Shaping a minibinder against germin-like protein 8-11

A tyrosine, flanked along its strand by isoleucines, marked the binding site on germin-like protein 8-11 from Salvia hispanica. It belonged to a largely hydrophobic stretch of sheet, bordered by serines and by loops rich in polar side chains.

The target sequence, which may represent one domain of the protein, was: MAGLNRPGPFNPYGVTFSLASVATTPGFNTQGQTSLYAELAPYGIFPPHIHPRASEIIYVIEGSVEVGFVTTFPDYKYYSKVIKRGDVFLFPVGLVHTVRNVDRGKSVTLSSLNSQNPGIVFLPDSLYAAKPPINSSYLARASKLDENTVKDLQTKMWFA

The starting design, a minibinder of 68 residues, was: HLYERNSKIIAEFKTDDYTVRIRAMRARRDGVNLLVTIIDIDYDNDGKIDVIIIIIFDDDGNVEVDIR

That tyrosine, target Tyr59, met Ile41 and Ile53 of the binder, whose five strands also reached target Ile57, Ile61, Leu110 and the amino-terminal loop. All structures and binding effects described here were predicted by computation, and none was measured in an experiment. Each step introduced mutations into the best design so far, called the reference, and was judged against it.

1. Glu12→Lys ranked about level with the reference, at this point the starting design. In the binder's first strand, the glutamate had only grazed target Leu4, and the lysine did the same. Reversing the charge probably mattered little because neither side chain was much engaged. The mutation was not kept.

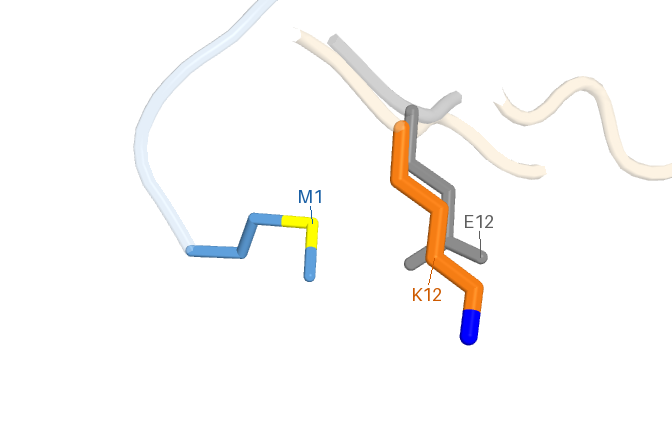
Glu12→Lys is shown with target Met1, with the old side chain in gray, the new one in orange and the target in blue. In every panel, a dashed line is a polar contact in that particular model; only those that persist from model to model count as bonds in the text.

2. Asp16→Ser + Tyr43→Leu left the ranking essentially unchanged. Both positions lay in binder loops. Serine lost the aspartate's faint contact with target Arg6. Tyr43 had rested against target Ile61 and Arg85 and hydrogen-bonded to the Ile61 backbone, whereas leucine merely brushed Ile61. Elsewhere, binder Val20 replaced Ile22 against target Leu110, and binder Tyr18 lost its hydrogen bond to target Tyr37. The Tyr43 bond thus appeared dispensable in this combination. Neither mutation was retained.

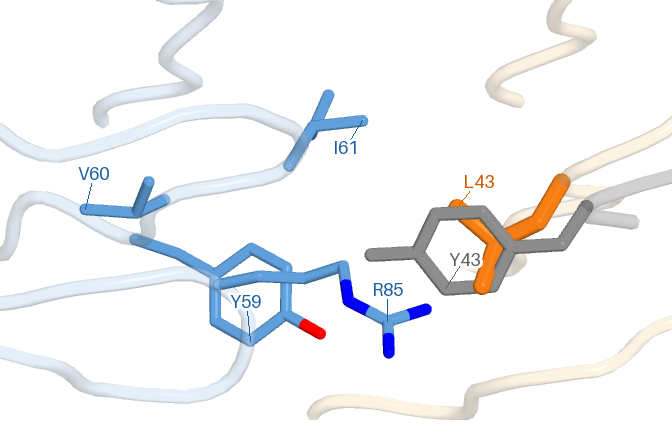
Tyr43→Leu is shown with target Tyr59, Val60, Ile61 and Arg85.

3. With Glu12→Asn + Ile39→Glu, the design ranked neither higher nor lower. Asparagine skimmed target Ala2, Gly3 and Leu4, while glutamate in the third strand preserved the isoleucine's contact with target Leu110. A carboxylate is usually a poor partner for leucine, but gains elsewhere may have compensated, among them a backbone hydrogen bond between binder Lys14 and target Asn5. The reference stayed as it was.

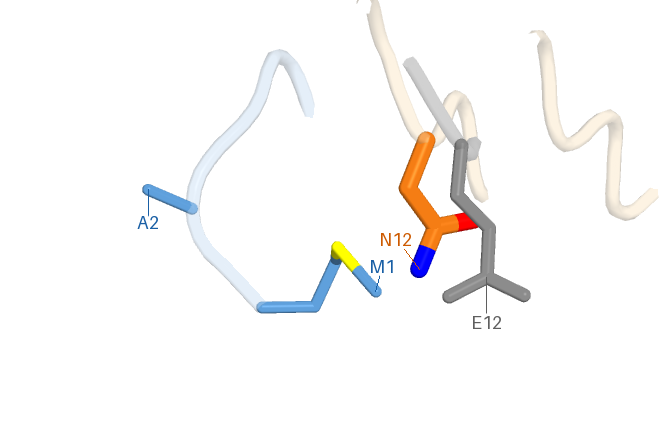
Glu12→Asn is shown with target Met1 and Ala2.

4. Tyr43→Asp + Ile55→Met ranked lower and was discarded. The short aspartate gave up the tyrosine's packing and hydrogen bond at target Ile61 and scarcely reached target Arg85. Methionine, in the fourth strand, still lay against target Ile57. Since leucine had been tolerated at position 43, the missing bond alone was an unlikely cause. A charge near the hydrophobic patch, or the greater flexibility of methionine, could have been responsible.

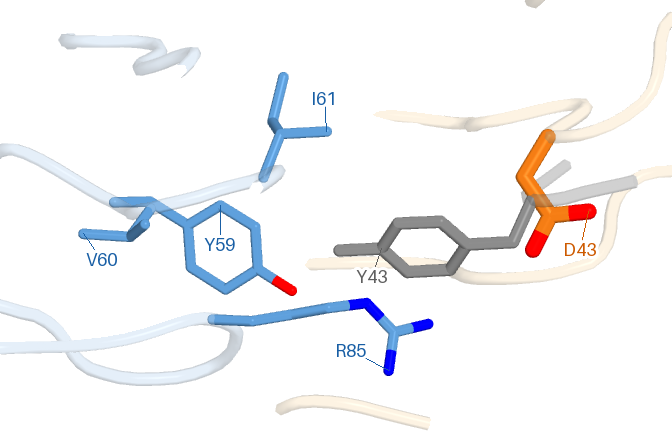
Tyr43→Asp appears alongside target Tyr59, Val60, Ile61 and Arg85.

5. Val65→Trp made no appreciable difference to the ranking. From the fifth strand, valine had contacted target Ile57 and Val88, and the much larger indole found the same partners. The position evidently had room for bulk without rewarding it, and valine remained.

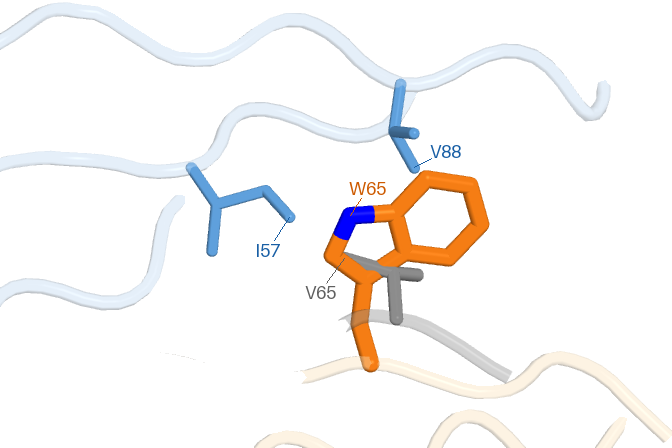
Val65→Trp is drawn with target Ile57 and Val88.

6. The design carrying Ile10→Leu + Ile55→Arg ranked far lower. Binder Ile10 had lain against target Val22, and binder Ile55 against target Ile57, but the mutant could not be placed reliably on the target, so its contacts were unknown. Forcing a charged arginine into a hydrophobic contact seemed the likelier cause, although the conservative change at position 10 was not tested separately. Both were dropped.

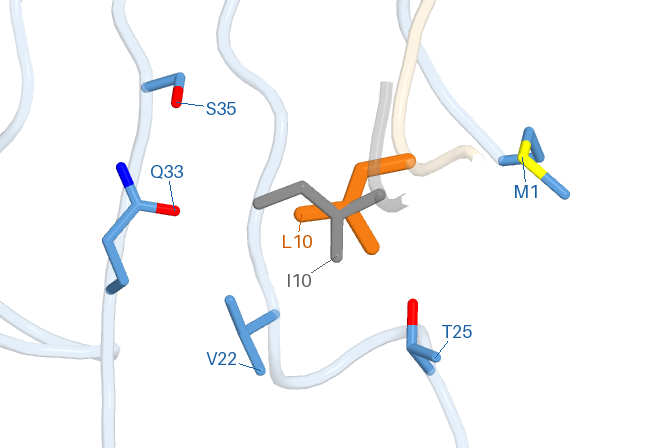
Ile10→Leu is shown with target residues including Val22, Thr25, Gln33 and Ser35.

7. Lys14→Tyr ranked on a par with the reference. This first-strand residue exchanged a marginal contact with target Arg6 for firmer packing against target Leu4. An aromatic ring suits a leucine, but the added contact brought no clear gain in predicted binding, and the mutation was set aside.

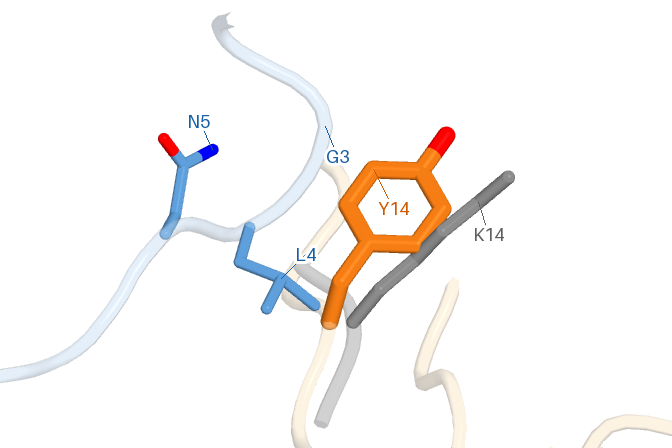
Lys14→Tyr appears with target Gly3, Leu4 and Asn5.

8. Glu12→Gln + Leu35→Phe produced a comparable ranking and was not adopted. Glutamine made only glancing contact with the target's amino-terminal loop. In the third strand, leucine had met target Asn114, whereas phenylalanine lay along target Gln31, Gly32 and Gln33. Binder Ile10 gained contact with target Phe28, while binder Tyr18 lost its hydrogen bond to target Tyr37, suggesting a roughly even trade.

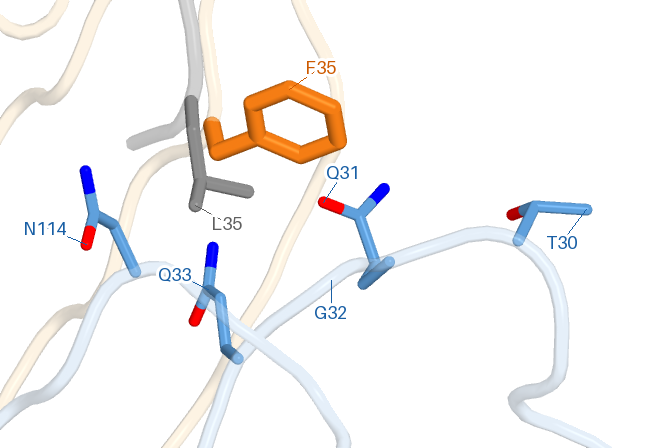
Leu35→Phe is drawn with target Thr30, Gln31, Gly32, Gln33 and Asn114.

9. Phe57→Trp ranked higher and became the new reference. In the fourth strand, the binder's phenylalanine had sat against target Ile57 and Asn114, and tryptophan kept both partners, so their identity did not explain the gain. The larger indole, a hydrophobic ring system with a polar NH group, plausibly fitted this boundary between nonpolar and polar surface more fully.

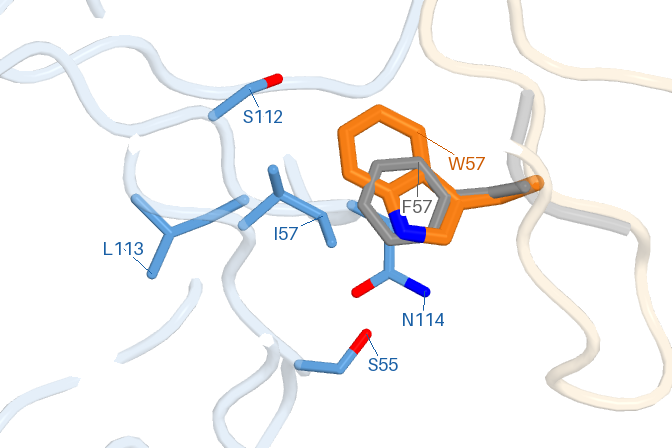
Phe57→Trp is shown with target Ser55, Ile57, Ser112, Leu113 and Asn114.

10. Tyr18→Asn + Leu35→Gln ranked lower than the reference, which now carried Trp57. The binder's loop tyrosine had hydrogen-bonded to target Tyr37 and covered target Ile61. Asparagine only grazed target Glu62, and binder Asp17 now lay close to that like-charged residue. Glutamine gained a hydrogen bond to target Thr30 and stayed against Gly32, but lost the leucine's contacts with target Gln31, Gln33 and Asn114. Reduced packing and charge repulsion could each have contributed, and the pair was rejected.

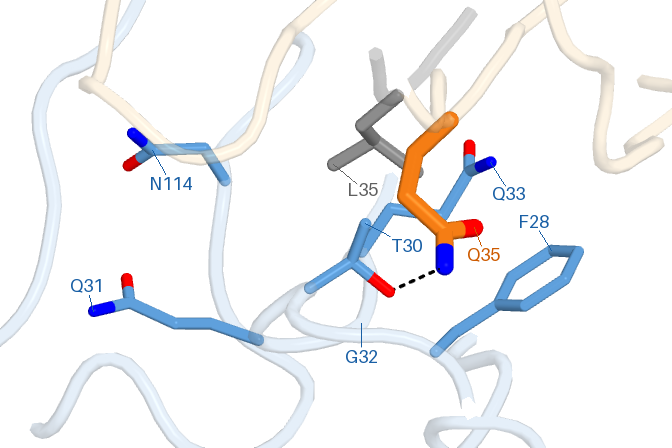
Leu35→Gln appears with target Phe28, Thr30 through Gln33, and Asn114.

11. After Ala11→Ile + Asp16→Ala, the ranking held steady. In the first strand, alanine had contacted target Leu4, whereas isoleucine met target Thr25 and Phe28. Binder Ile9 also reached Phe28, and the backbone of binder Ser7 bonded to target Gln31, but binder Ile22 left target Ser35. Position 16 had no persistent partner before or after. The contacts seemed rearranged to no net benefit, and neither mutation went forward.

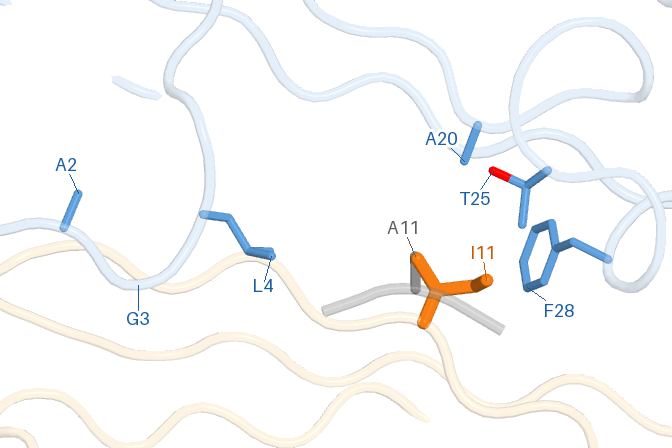
Ala11→Ile is shown with target residues including Leu4, Ala20, Thr25 and Phe28.

12. A far lower ranking followed Tyr43→His + Val51→Trp. Histidine lay against target Arg85 and hydrogen-bonded to it, but surrendered the tyrosine's hold on target Ile61. In the fourth strand, valine had hardly reached target Tyr59, while tryptophan pressed against both Tyr59 and Arg85. The indole may have crowded this corner, or position 43 may have needed a more hydrophobic residue, consistent with the leucine and aspartate results. The pair was discarded.

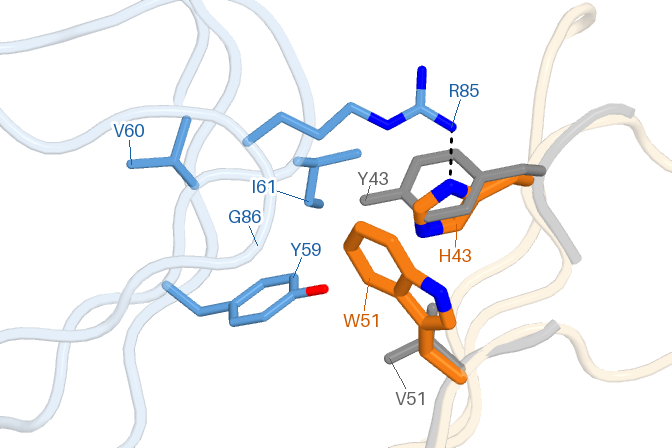
Tyr43→His + Val51→Trp is drawn with target Tyr59, Val60, Ile61, Arg85 and Gly86.

13. Glu12→Gln + Arg26→Glu ranked about the same as the reference and was not kept. Binder Gln12 formed a backbone hydrogen bond with target Asn5, where glutamate had made only light contact with the loop. In the second strand, position 26 left target Gln31 and hydrogen-bonded to the side chain and backbone of target Thr25. These gains may have been offset by the cost of removing water from a carboxylate, or by binder Leu35 parting from target Gln33 and Asn114.

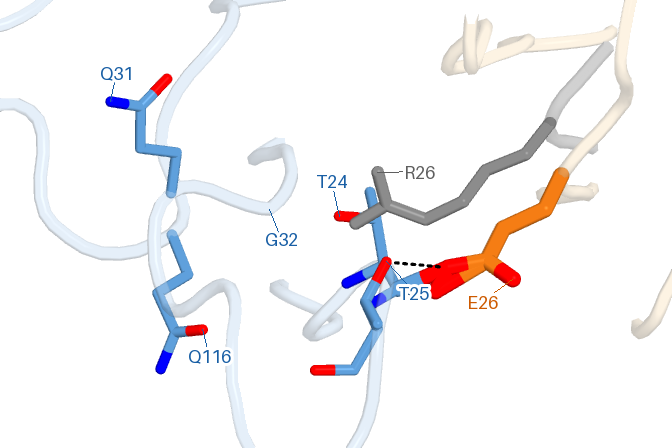
Arg26→Glu appears with target Thr24, Thr25, Gln31, Gly32 and Gln116.

14. Arg26→Gln + Ile39→Phe ranked far higher, and both mutations entered the reference. Where arginine had leaned on target Gln31, glutamine settled against target Thr24 and Phe28 and hydrogen-bonded to Thr25. Phenylalanine kept the isoleucine's contact with target Leu110 and extended it to Ser111. The backbone of binder Glu12 also bonded to target Asn5, while binder Leu35 again left Gln33 and Asn114. Similar shifts had brought no gain in step 13, which pointed to the neutral amide, the aromatic ring or both, although neither mutation was tested alone.

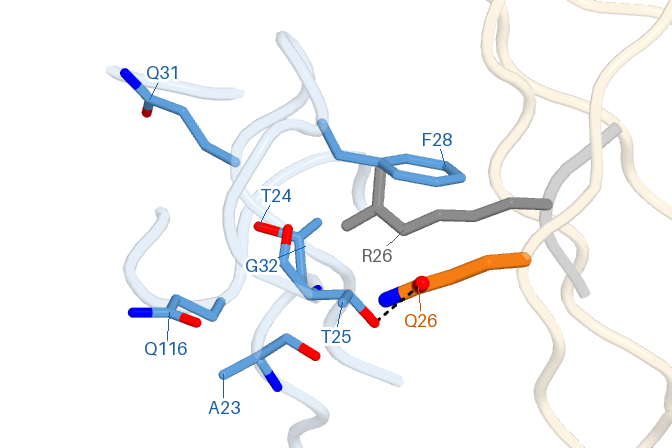
Arg26→Gln is shown with target residues including Thr24, Thr25, Phe28 and Gln31.

15. With Asp17→Lys + Asp59→Glu, the design ranked higher and replaced the reference. Both mutations lay in binder loops. Asp17 had lacked a stable partner, whereas lysine formed a salt bridge with target Glu62. Binder Tyr18 moved its hydrogen bond from target Tyr37 to that same glutamate. Position 59 shifted from target Asn29 to Thr30, and binder Trp57 gained contact with target Leu90. Charge complementarity was a plausible explanation, but its share could not be separated from the other changes.

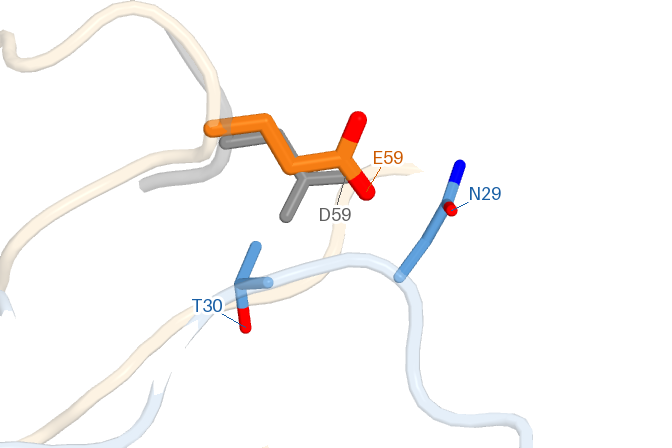
Asp59→Glu is drawn with target Asn29 and Thr30.

16. Trp57→Tyr ranked lower, so tryptophan stayed. By now the indole was nestled among target Ser55, Glu56, Ile57, Leu90 and Asn114 and hydrogen-bonded to Ser112. Tyrosine bonded to both the side chain and backbone of Ser112 and still met Asn114, but lost the other partners. Together with step 9, this suggested that the broad surface of the indole mattered more than extra hydrogen bonding from a smaller ring.

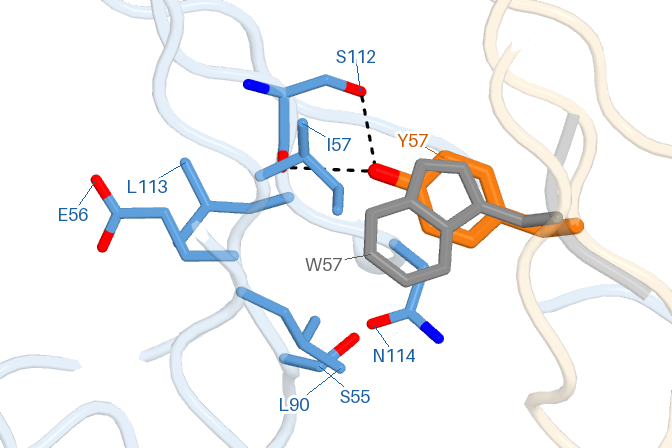
Trp57→Tyr is shown with target residues including Ser55, Ile57, Leu90, Ser112 and Asn114.

The best design overall came from step 15 and carried Asp17→Lys + Arg26→Gln + Ile39→Phe + Phe57→Trp + Asp59→Glu. It ranked far higher than the starting design, and its interface was predicted with confidence.

Its sequence was: HLYERNSKIIAEFKTDKYTVRIRAMQARRDGVNLLVTIFDIDYDNDGKIDVIIIIIWDEDGNVEVDIR

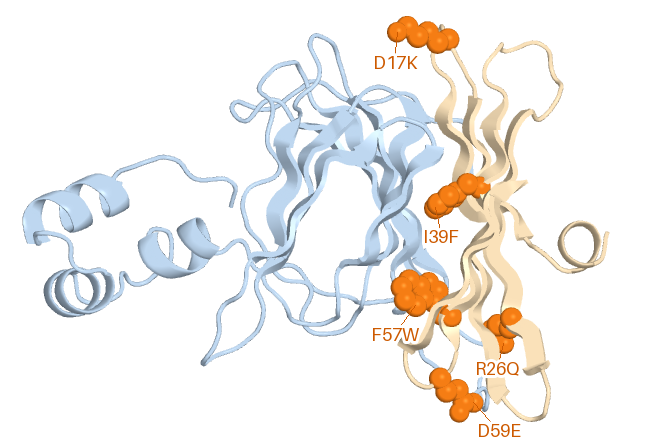
The whole final complex is shown with the target in pale blue, the binder in pale orange and the side chains that differ from the start as orange spheres.

Against this target, the predictions favored a hydrophobic binder face with aromatic rings at particular places. The clearest case was tryptophan at position 57, spanning target Ile57, Leu90 and Asn114, which outranked both phenylalanine and tyrosine. Binder Ile41, Ile53 and Ile67 covered target Tyr59, while binder Ile55, Val63 and Val65 surrounded target Ile57. Phenylalanine at position 39, over target Leu110, was favored jointly with a neutral glutamine at 26 that bonded to target Thr25.

At the rim, the predictions favored lysine at binder position 17, opposite target Glu62, jointly with glutamate at 59. Binder Tyr18 and Tyr43 combined packing against target Ile61 with hydrogen bonding. The first strand held target Asn5 through its backbone and showed little side-chain preference at positions 12 and 14.

The changes to avoid, each seen only alongside another mutation, were arginine and possibly methionine at binder position 55, smaller polar replacements for Tyr18 or Tyr43, glutamine at 35 and tryptophan at 51. Extra bulk at positions 11, 14 and 65 brought no predicted benefit, so large hydrophobic side chains were favored only where the target's surface appeared to suit them.